# Substitutions in a minibinder against an archaeal DUF3227 protein

The target was a DUF3227 domain-containing protein from Candidatus Bathyarchaeota archaeon.

Target sequence, possibly one domain of the protein: MSETDFKSSIMKCIDSGLDVLGDVSKQVVYSYLAQNQLSKEMIPDEPWKFTETLKSLFGRGEEVLEKTIVTELKRTFNITSGGGMLVEILAAVRLRKGSVGQGREIHGLTRKSRGSVGVS

Starting sequence of the 75-residue minibinder: SEEAMIPYLARILKRRMRKDFDEIADILDELFDDDDDDDEDSRRRRRRLRRRLERALRDIQREMEDAAEEYRRRQ

Structure prediction before any mutation:
Amino acid sequence: MSETDFKSSIMKCIDSGLDVLGDVSKQVVYSYLAQNQLSKEMIPDEPWKFTETLKSLFGRGEEVLEKTIVTELKRTFNITSGGGMLVEILAAVRLRKGSVGQGREIHGLTRKSRGSVGVS
Amino acid sequence: SEEAMIPYLARILKRRMRKDFDEIADILDELFDDDDDDDEDSRRRRRRLRRRLERALRDIQREMEDAAEEYRRRQ
């Protein structure tokens, strides 16, 4: 996977995580980031600036967005560790980019239910 | 055209994100981590809290859409 394709996948996860706020809010977030000299293309390379800029805007609300983004990243890149900060996850993703297709163990020791009936 | 609307909308979103999610931020690890020791009562509580999060997010989305529409109507 090329570096450009890798960054594109990361941005899809970030964009999906921000979608929890709806499109108007997402546009506001991206415009605010751009006004603070953080274009979309820069975010995969500057996750610290991304989280700091959003913390200045949202306070603890940033933790909600960061968690949704981290959740998407862990799923997309098969990260099973419990660690949770965006900067840590993106560092882990980059260390594992050669191993993304290795077929790691598919589970930690999870006991979550398989809701296939009343929830779907 | 929309450039002046962004600071207005950002103020609304800032207020909602800072206040509406303070309590939820304290429990994010519970909402997103699956504990293999969980009983049904714990899982039911987590589902209820997650629905609350989803509702808060939808309410923000609706408020932001309404505010954007109102701003454009005033201009």
């Amino acid at each position: 996977m090329s570096e450009t394709d890798f960054k594109s996948s990361i941005m899809k996860c970030i964009d999906s995580g921000l979608d929890v706020l709806g499109d108007v809010s997402k546009q506001v977030v991206y415009s605010y980031l751009a006004q603070n000299q953080l274009s979309k293309e820069m975010i995969p390379d500057e996750p610290w600036k991304f989280t700091e800029t959003l913390k200045s805007l949202f306070g603890r609300g940033e933790e909600v967005l960061e968690k949704t983004i981290v959740t998407e990243l862990k799923r997309t890149f098969n990260i099973t560790s419990g660690g949770g900060m965006l900067v840590e996850i993106l560092a882990a993703v980059r260390l594992r980019k050669g191993s993304v297709g290795q077929g790691r163990e598919i589970h930690g020791l999870t006991r979550k239910s398989r809701g296939s009936v009343g929830v779907s | 055209s929309e450039e002046a609307m962004i600071p207005y909308l950002a103020r609304i979103l800032k207020r909602r994100m800072r206040k509406d999610f303070d309590e939820i931020a304290d429990i994010l690890d519970e909402l997103f981590d699956d504990d293999d020791d969980d009983d049904e009562d714990s899982r039911r509580r987590r589902r209820r809290l997650r629905r609350r999060l989803e509702r808060a997010l939808r309410d923000i989305q609706r408020e932001m859409e309404d505010a954007a529409e109102e701003y454009r109507r005033r201009q």

All structures and binding effects described here came from computation, not from measurement.

## L9Y+L13Q+F21I+D26N

Variant L9Y+L13Q+F21I+D26N had far lower predicted target affinity than the parent (the best design so far, here the starting one) and was set aside. All four substitutions lay in the binder's first helix. L9 had packed against target V28, L13 against target S25, V28 and F58, and F21 against target V64, while D26 had formed a salt bridge with target R60. The variant could not be placed reliably on the target. A polar glutamine among hydrophobic groups, a smaller side chain at 21 and a lost charge were all plausible costs.

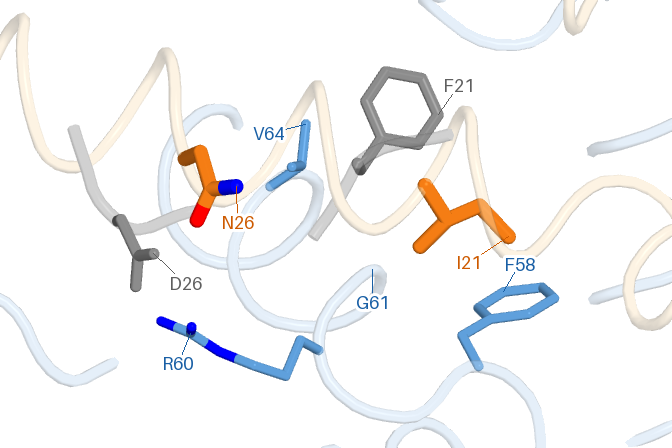
F21I and D26N laid onto the parent's pose near target F58, R60, G61 and V64, with old side chains gray, new ones orange and target residues blue. Throughout, dashed lines are the polar contacts of just the one model drawn; the text goes by what most predictions agree on, which may be fewer bonds.

## A10G+K14A+Q61N

The complex between the target and the A10G+K14A+Q61N variant was predicted to be much weaker than the parent's. Binder position 10 still only grazed the target, A14 kept the lysine's contact with target L57 and added F58, and N61, in the second helix, rested on target G22 as the glutamine had. These contacts did not explain the drop, although glycine can destabilize a helix. The parent was kept.

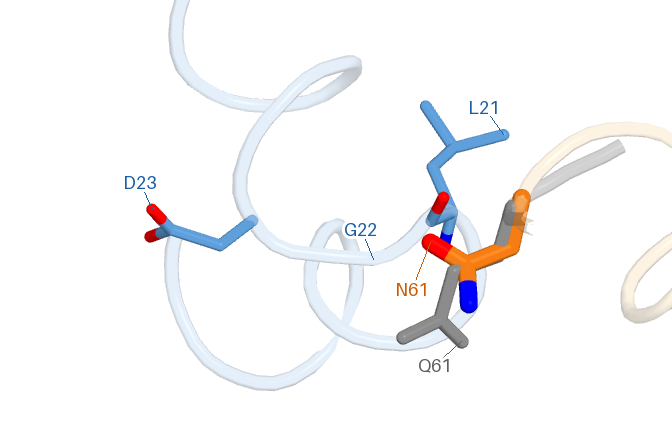
Q61N beside target L21, G22 and D23.

## F32I+D34A+D36E+Q61D

F32I+D34A+D36E+Q61D likely made the design a far looser binder than the parent, and the prediction gave no dependable pose. Binder F32 had lain against target K67 and T71, and binder Q61 against target G22; D34 and D36 had no stable contacts. Isoleucine offered less surface than the aromatic ring, and aspartate at 61 may have brought negative charge too near target D23. None of the four was carried forward.

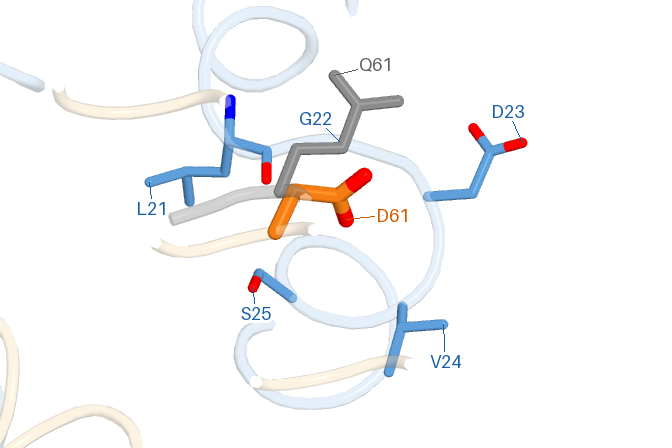
Q61D with the target stretch from L21 to S25.

## L13F+D26E+D36E

In the model, the L13F+D26E+D36E variant engaged the target much less strongly than the parent did, and it was discarded. Its position on the target was uncertain. Both glutamates preserved charge, though the longer side chain at 26 could have altered the salt bridge to target R60. Phenylalanine kept position 13 hydrophobic but may have fitted poorly where leucine had met target S25, V28 and F58. Matching a residue's chemical class does not guarantee a matching shape.

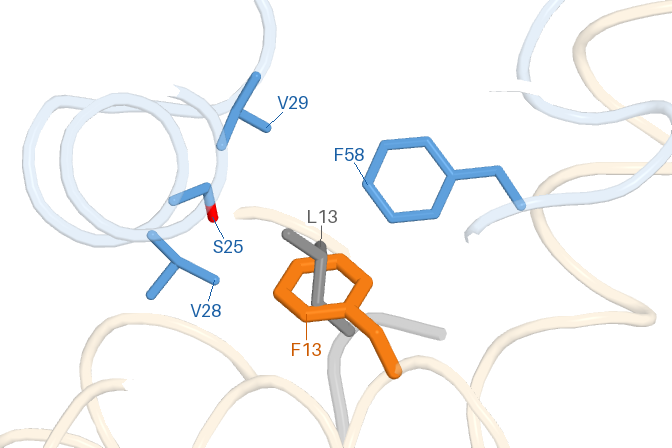
L13F laid onto the parent's pose among target S25, V28, V29 and F58.

## L28T+D36E+L57I+I60N

Variant L28T+D36E+L57I+I60N showed far lower computed affinity than the parent, which stayed in place. Binder T28 retained the leucine's contacts with target V64 and K67 but lost E63. Binder I57 still met target V20, and E36 stayed clear of the interface. Binder N60 formed hydrogen bonds to target S25 and the backbone of target L21, residues the isoleucine had only brushed. New hydrogen bonds must repay the cost of shedding water, and these may not have offset the hydrophobic surface given up at 28 and 60.

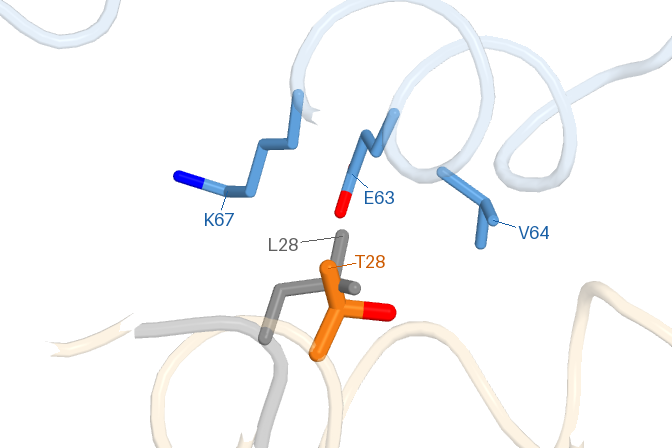
L28T next to target E63, V64 and K67.

## I6M+I24L+E54R+L57F

The complex with the I6M+I24L+E54R+L57F variant was predicted to hold together more tightly than the parent's, so this variant became the new parent. Where binder L57 had packed only against target V20, F57 also reached target L21 and V64. Binder M6 added target Q27 to the isoleucine's contacts with V28 and S31. Neither L24 nor R54 made a lasting contact.

The gain came even though binder D29 lost its salt bridge to target K67 and binder F32 left target T71. A broad ring spanning a hydrophobic patch was an attractive explanation, but the four substitutions arrived together and none could claim sole credit.

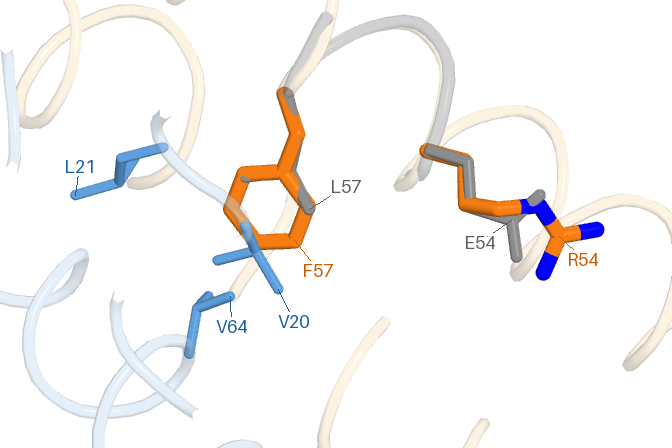
L57F and E54R, shown with target V20, L21 and V64.

## L13Y+D29N+A68L

According to the prediction, L13Y+D29N+A68L made a far looser binder than the parent, and it was not retained. Binder Y13 kept the leucine's packing and added a hydrogen bond to target S25. Binder N29 skimmed target R60 and E63, and L68 pressed on target V24, which alanine had only grazed. Nearby, binder F21 gained target L21 and F58 as binder M17 lost them. The larger tyrosine may have strained the fit, but the contacts gave no clear cause.

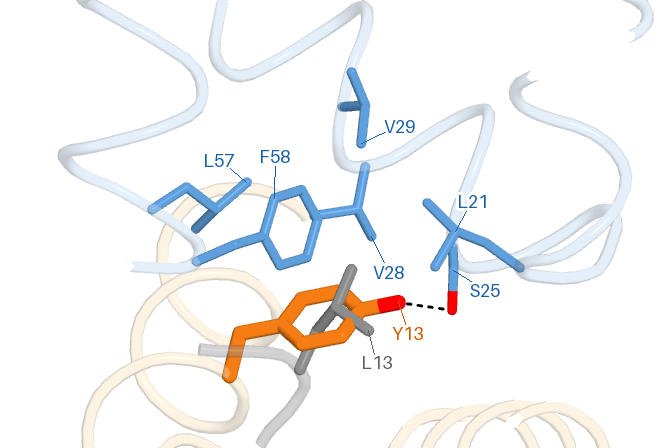
L13Y surrounded by target L21, S25, V28, V29, L57 and F58.

## A10F+F21V+F57I

The A10F+F21V+F57I variant was predicted to engage the target far more weakly than the parent did, and it was dropped. Binder F10 gained packing against target V28, Y32, L57 and F58. However, V21 lost target V64 and merely brushed G61, while I57 kept only target V20. The binder shifted, and its K14 left target L57. The new ring apparently could not make up for the two removed, or was itself too bulky for its site.

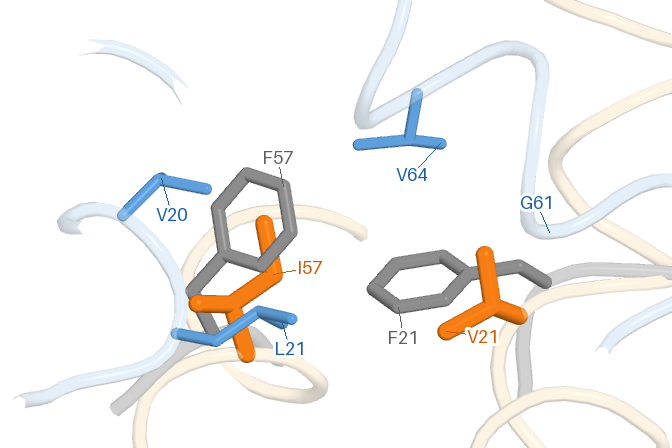
F57I and F21V near target V20, L21, G61 and V64.

## K14R+R18A+F21N+I60F

Variant K14R+R18A+F21N+I60F fell far below the parent in predicted affinity and was rejected, with no trustworthy pose. Binder R18 had hydrogen-bonded to the backbone of target S56 and L57 and packed on F58, bonds an alanine side chain cannot make. Asparagine at 21 put a polar group where the ring had met target V64. Either could have hurt, as could enlarging binder K14, which lay on target L57, or binder I60, near target L21 and S25.

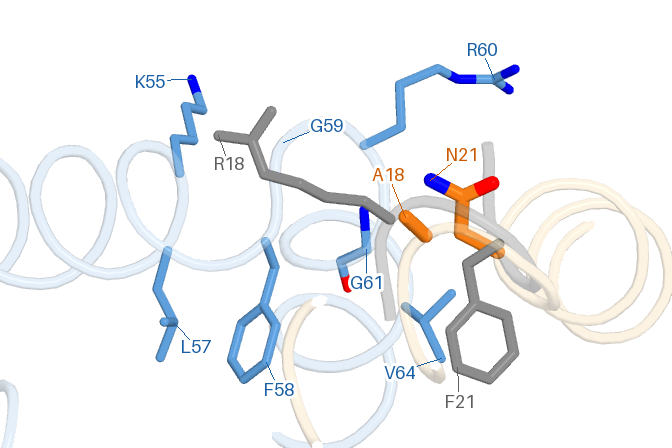
F21N and R18A with target K55, L57 through G61, and V64.

## M6I+A25P+L28F

The complex with the M6I+A25P+L28F variant was predicted to be about as tight as the parent's, so the parent remained. Binder I6 gave up target Q27, P25 lost target R60, and the salt bridge from binder D26 to that arginine disappeared. In exchange, binder F28 added target E63 and K67 to its contact with V64, and binder F21 and L24 gained packing. Proline usually disrupts a helix, so gains may have balanced losses. The result suggested that neither M6 nor the D26 salt bridge was indispensable.

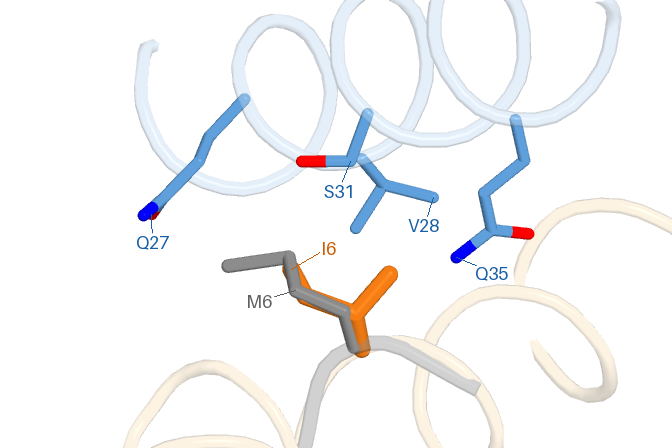
M6I alongside target Q27, V28, S31 and Q35.

## E3Q+L53I+E65R

E3Q+L53I+E65R likely made the design a tighter binder, by the computed comparison, and it took over as parent. The substituted residues did little directly. Binder position 3 stayed off the target, position 53 traded a glancing contact with target V64 for one with V117, and position 65 still only skimmed target V24.

The binder as a whole shifted, however. Its L13 exchanged target S25 for L57, its K14 gained a hydrogen bond to target Y32, and its F21 took over target L21 and F58 from binder M17. Removing two negative charges and adding a positive one may have helped indirectly. The rearrangement was not a full explanation, because the L13Y+D29N+A68L variant had shown similar changes at K14, M17 and F21.

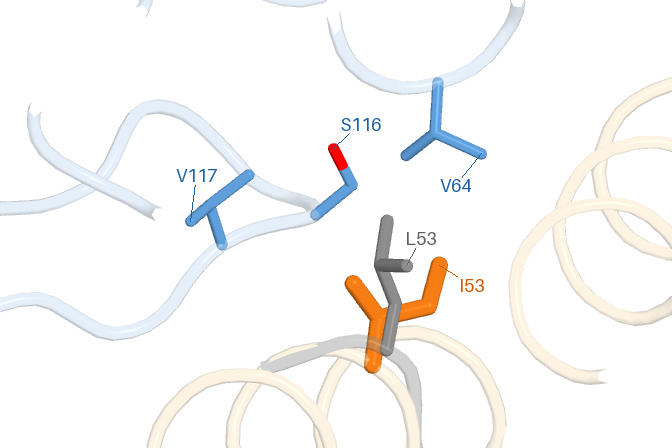
L53I with target V64, S116 and V117.

## F21K+F32I+Q61D

The F21K+F32I+Q61D variant engaged the target far less strongly in the prediction than the parent did, and it was abandoned without a credible pose. Binder F21 had been lying on target L21, F58 and G61, an uncharged surface poorly suited to lysine. Binder Q61 had hydrogen-bonded to the backbone of target V20 and packed on L21 and G22; aspartate is shorter and lacks the amide donor. The ring of binder F32, which had rested on target K67, was removed as well.

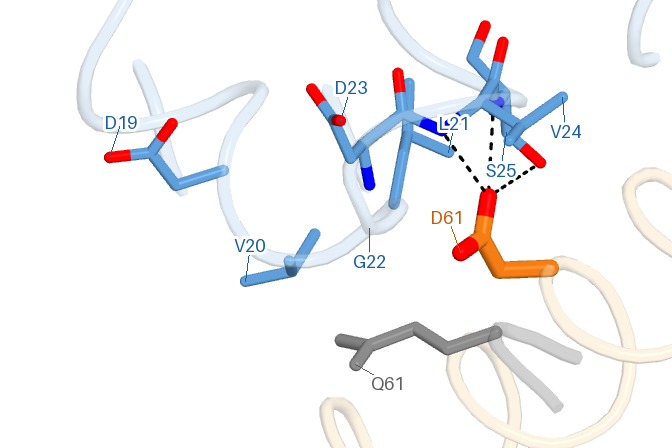
Q61D beside the target segment from D19 to S25.

## L13I+A25L+F57E

Variant L13I+A25L+F57E had much lower modelled affinity than the parent and no well-defined placement, so it went no further. Binder F57 had covered target V20, V64 and L65, where a glutamate would probably have buried an unpaired charge. Isoleucine changed the branching at binder position 13, against target V28, L57 and F58, and leucine added bulk where binder A25 had met target R60.

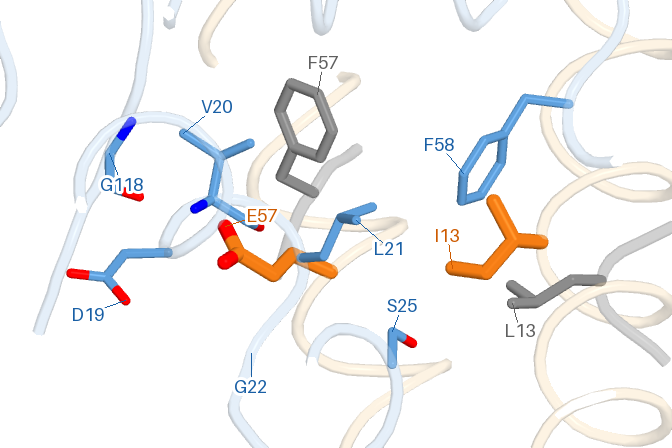
F57E and L13I laid onto the parent's pose, with target D19 through G22, S25, F58 and G118.

## R50T+M64I+A68Y

The complex with the R50T+M64I+A68Y variant was predicted to be less tight than the parent's, and the parent was kept. Binder I64 and Y68 both packed on target V24, as their predecessors had, while T50 lost the arginine's light touch on target G115 and S116. The binder moved: its L13 left target L57 for S25, its K14 lost the hydrogen bond to target Y32, and its F21 left target L21. Reshaping the side chains over target V24 may have nudged it back toward its earlier pose.

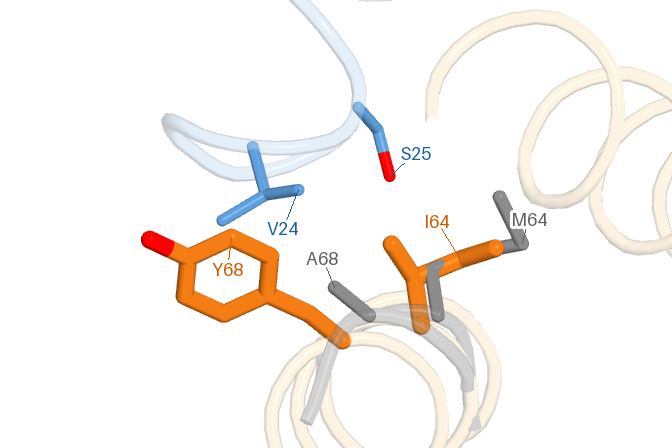
M64I and A68Y by target V24 and S25.

## L13K+D22E+A25S+A68Q

L13K+D22E+A25S+A68Q was predicted to give a far looser binder than the parent, with no reliable bound structure, and was not adopted. Binder D22 and A25 had bordered target R60, and binder A68 had packed on target V24. The most drastic change was at 13, where lysine brought a charge toward hydrophobic target V28, L57 and F58. That was a likely liability, though not one tested alone.

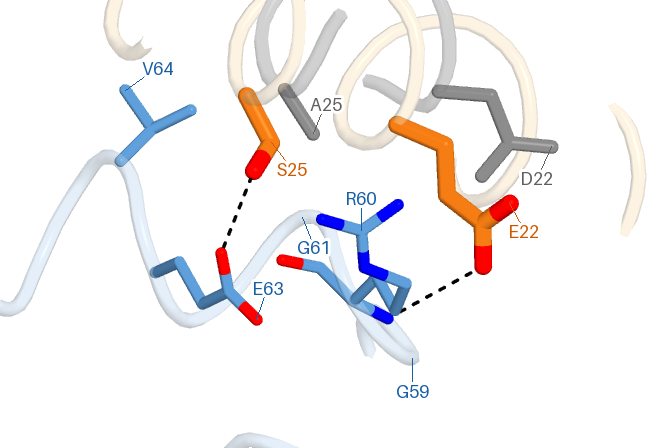
A25S and D22E near target G59, R60, G61, E63 and V64.

## F21E+D34A+D35E+D37G

The F21E+D34A+D35E+D37G variant was computed to engage the target much less strongly than the parent did, and it was set aside. Binder E21 gave up target L21, F58 and G61, instead contacting target R60 and hydrogen-bonding to its backbone. Binder E35 gained a salt bridge to target K67, while A34 and G37 stayed off the target. The pose changed, costing binder K14 its hydrogen bond to target Y32. The new polar contacts appeared to be a poor trade for aromatic packing.

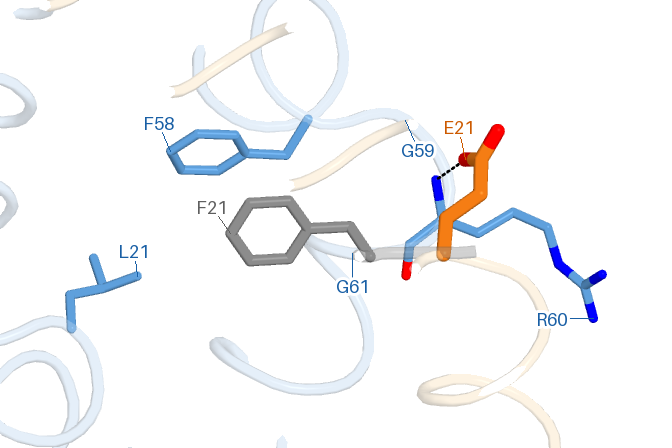
F21E with target L21 and F58 through G61.

## A10M+D26W+R54V+R65K

Variant A10M+D26W+R54V+R65K had lower predicted affinity than the parent and did not replace it. Binder M10 packed on target V28, Y32 and L57, which alanine had only brushed, but binder L13 lost target V28 and L57 as the pose shifted. The methionine may thus have displaced existing packing. Binder W26 also lost the salt bridge to target R60, V54 lost the contact with target G118, and K65 still only grazed target V24.

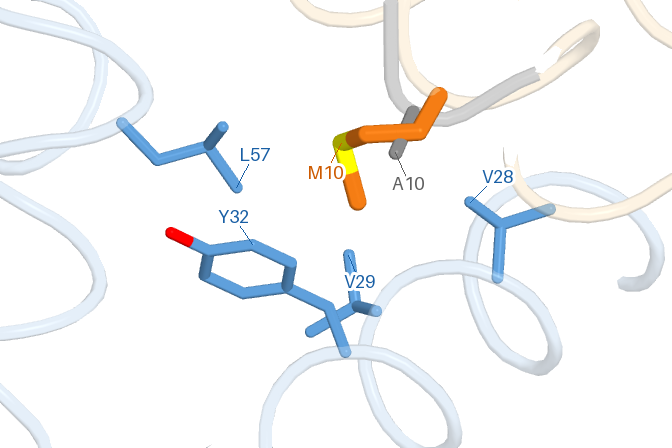
A10M among target V28, V29, Y32 and L57.

## L13N+D22F+A25V+R50D

The complex with the L13N+D22F+A25V+R50D variant was predicted to be far weaker than the parent's, and its geometry was uncertain. A short, polar asparagine probably could not replace binder L13 against target V28, L57 and F58. Binder positions 22 and 25 also grew bulkier beside target R60, and position 50 reversed its charge near target G115 and S116. The parent was retained.

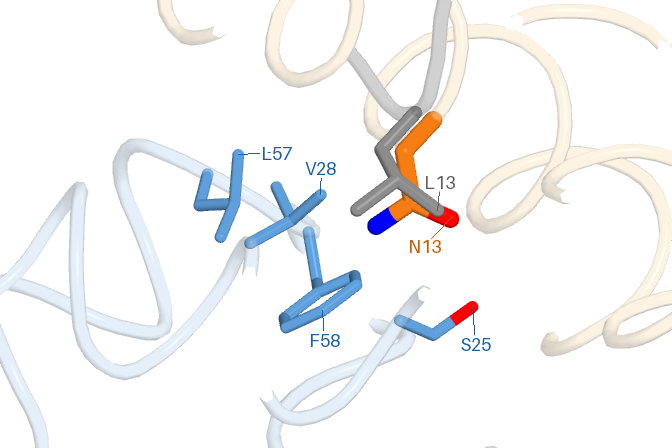
L13N facing target S25, V28, L57 and F58.

## M6I+F21K+I53L+F57L

M6I+F21K+I53L+F57L likely made a much looser binder than the parent, judging by the prediction, and was discarded. Binder K21 made no stable contact, and binder L57 kept target V20 but lost V64 and L65. Binder I6 only skimmed target V28 and S31, L53 no longer touched the target, and the pose shifted. Since M6I had been tolerated in another combination, and leucines at 53 and 57 had served in the starting design, F21K was the leading suspect.

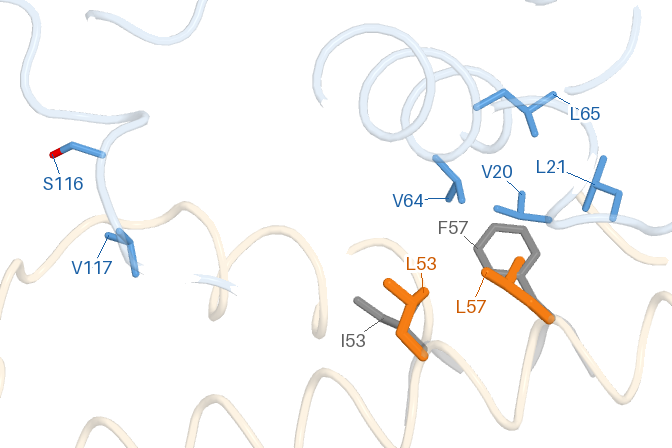
F57L and I53L with target V20, L21, V64, L65, S116 and V117.

## The resulting design and what the predictions favored

The best design was the parent established by E3Q+L53I+E65R. It carried E3Q+I6M+I24L+L53I+E54R+L57F+E65R relative to the start, was predicted to bind more tightly, and had a confidently modelled interface.

Final sequence: SEQAMMPYLARILKRRMRKDFDELADILDELFDDDDDDDEDSRRRRRRLRRRIRRAFRDIQREMRDAAEEYRRRQ

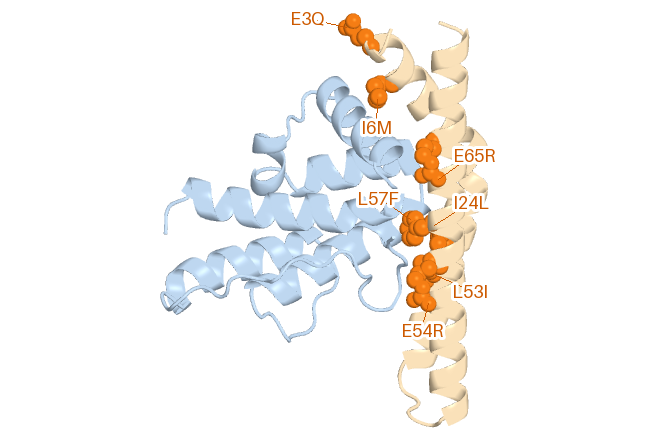
The whole final complex, with the target pale blue, the binder pale orange and side chains that differ from the start as orange spheres.

The predictions favored hydrophobic side chains of well-matched shape at the heart of the interface: binder L13 against target V28, L57 and F58, binder F21 against target L21, F58 and G61, and binder F57 against target V20, V64 and L65. Every variant that replaced L13, F21 or F57 was predicted to bind far more weakly, although each carried other substitutions too.

Around that core, the favored design had nonpolar packing from binder M6 and L9 on target V28, from L28 and F32 on target K67, and from M64 and A68 on target V24. Its hydrogen bonds ran from binder Q61 to the backbone of target V20 and from binder K14 to target Y32. Binder D26 and D29 formed salt bridges with target R60, though D29 also sat near the like charge of target E63. Positions 6, 25 and 28 tolerated change in one combination.

The predictions disfavored variants with polar or charged residues at 13, 21 or 57, smaller side chains in place of F21 or F57, a shorter side chain at 61, or added bulk at 10 or 68. Above all, they favored preserving the hydrophobic fit, whose loss was not rescued by new hydrogen bonds or salt bridges.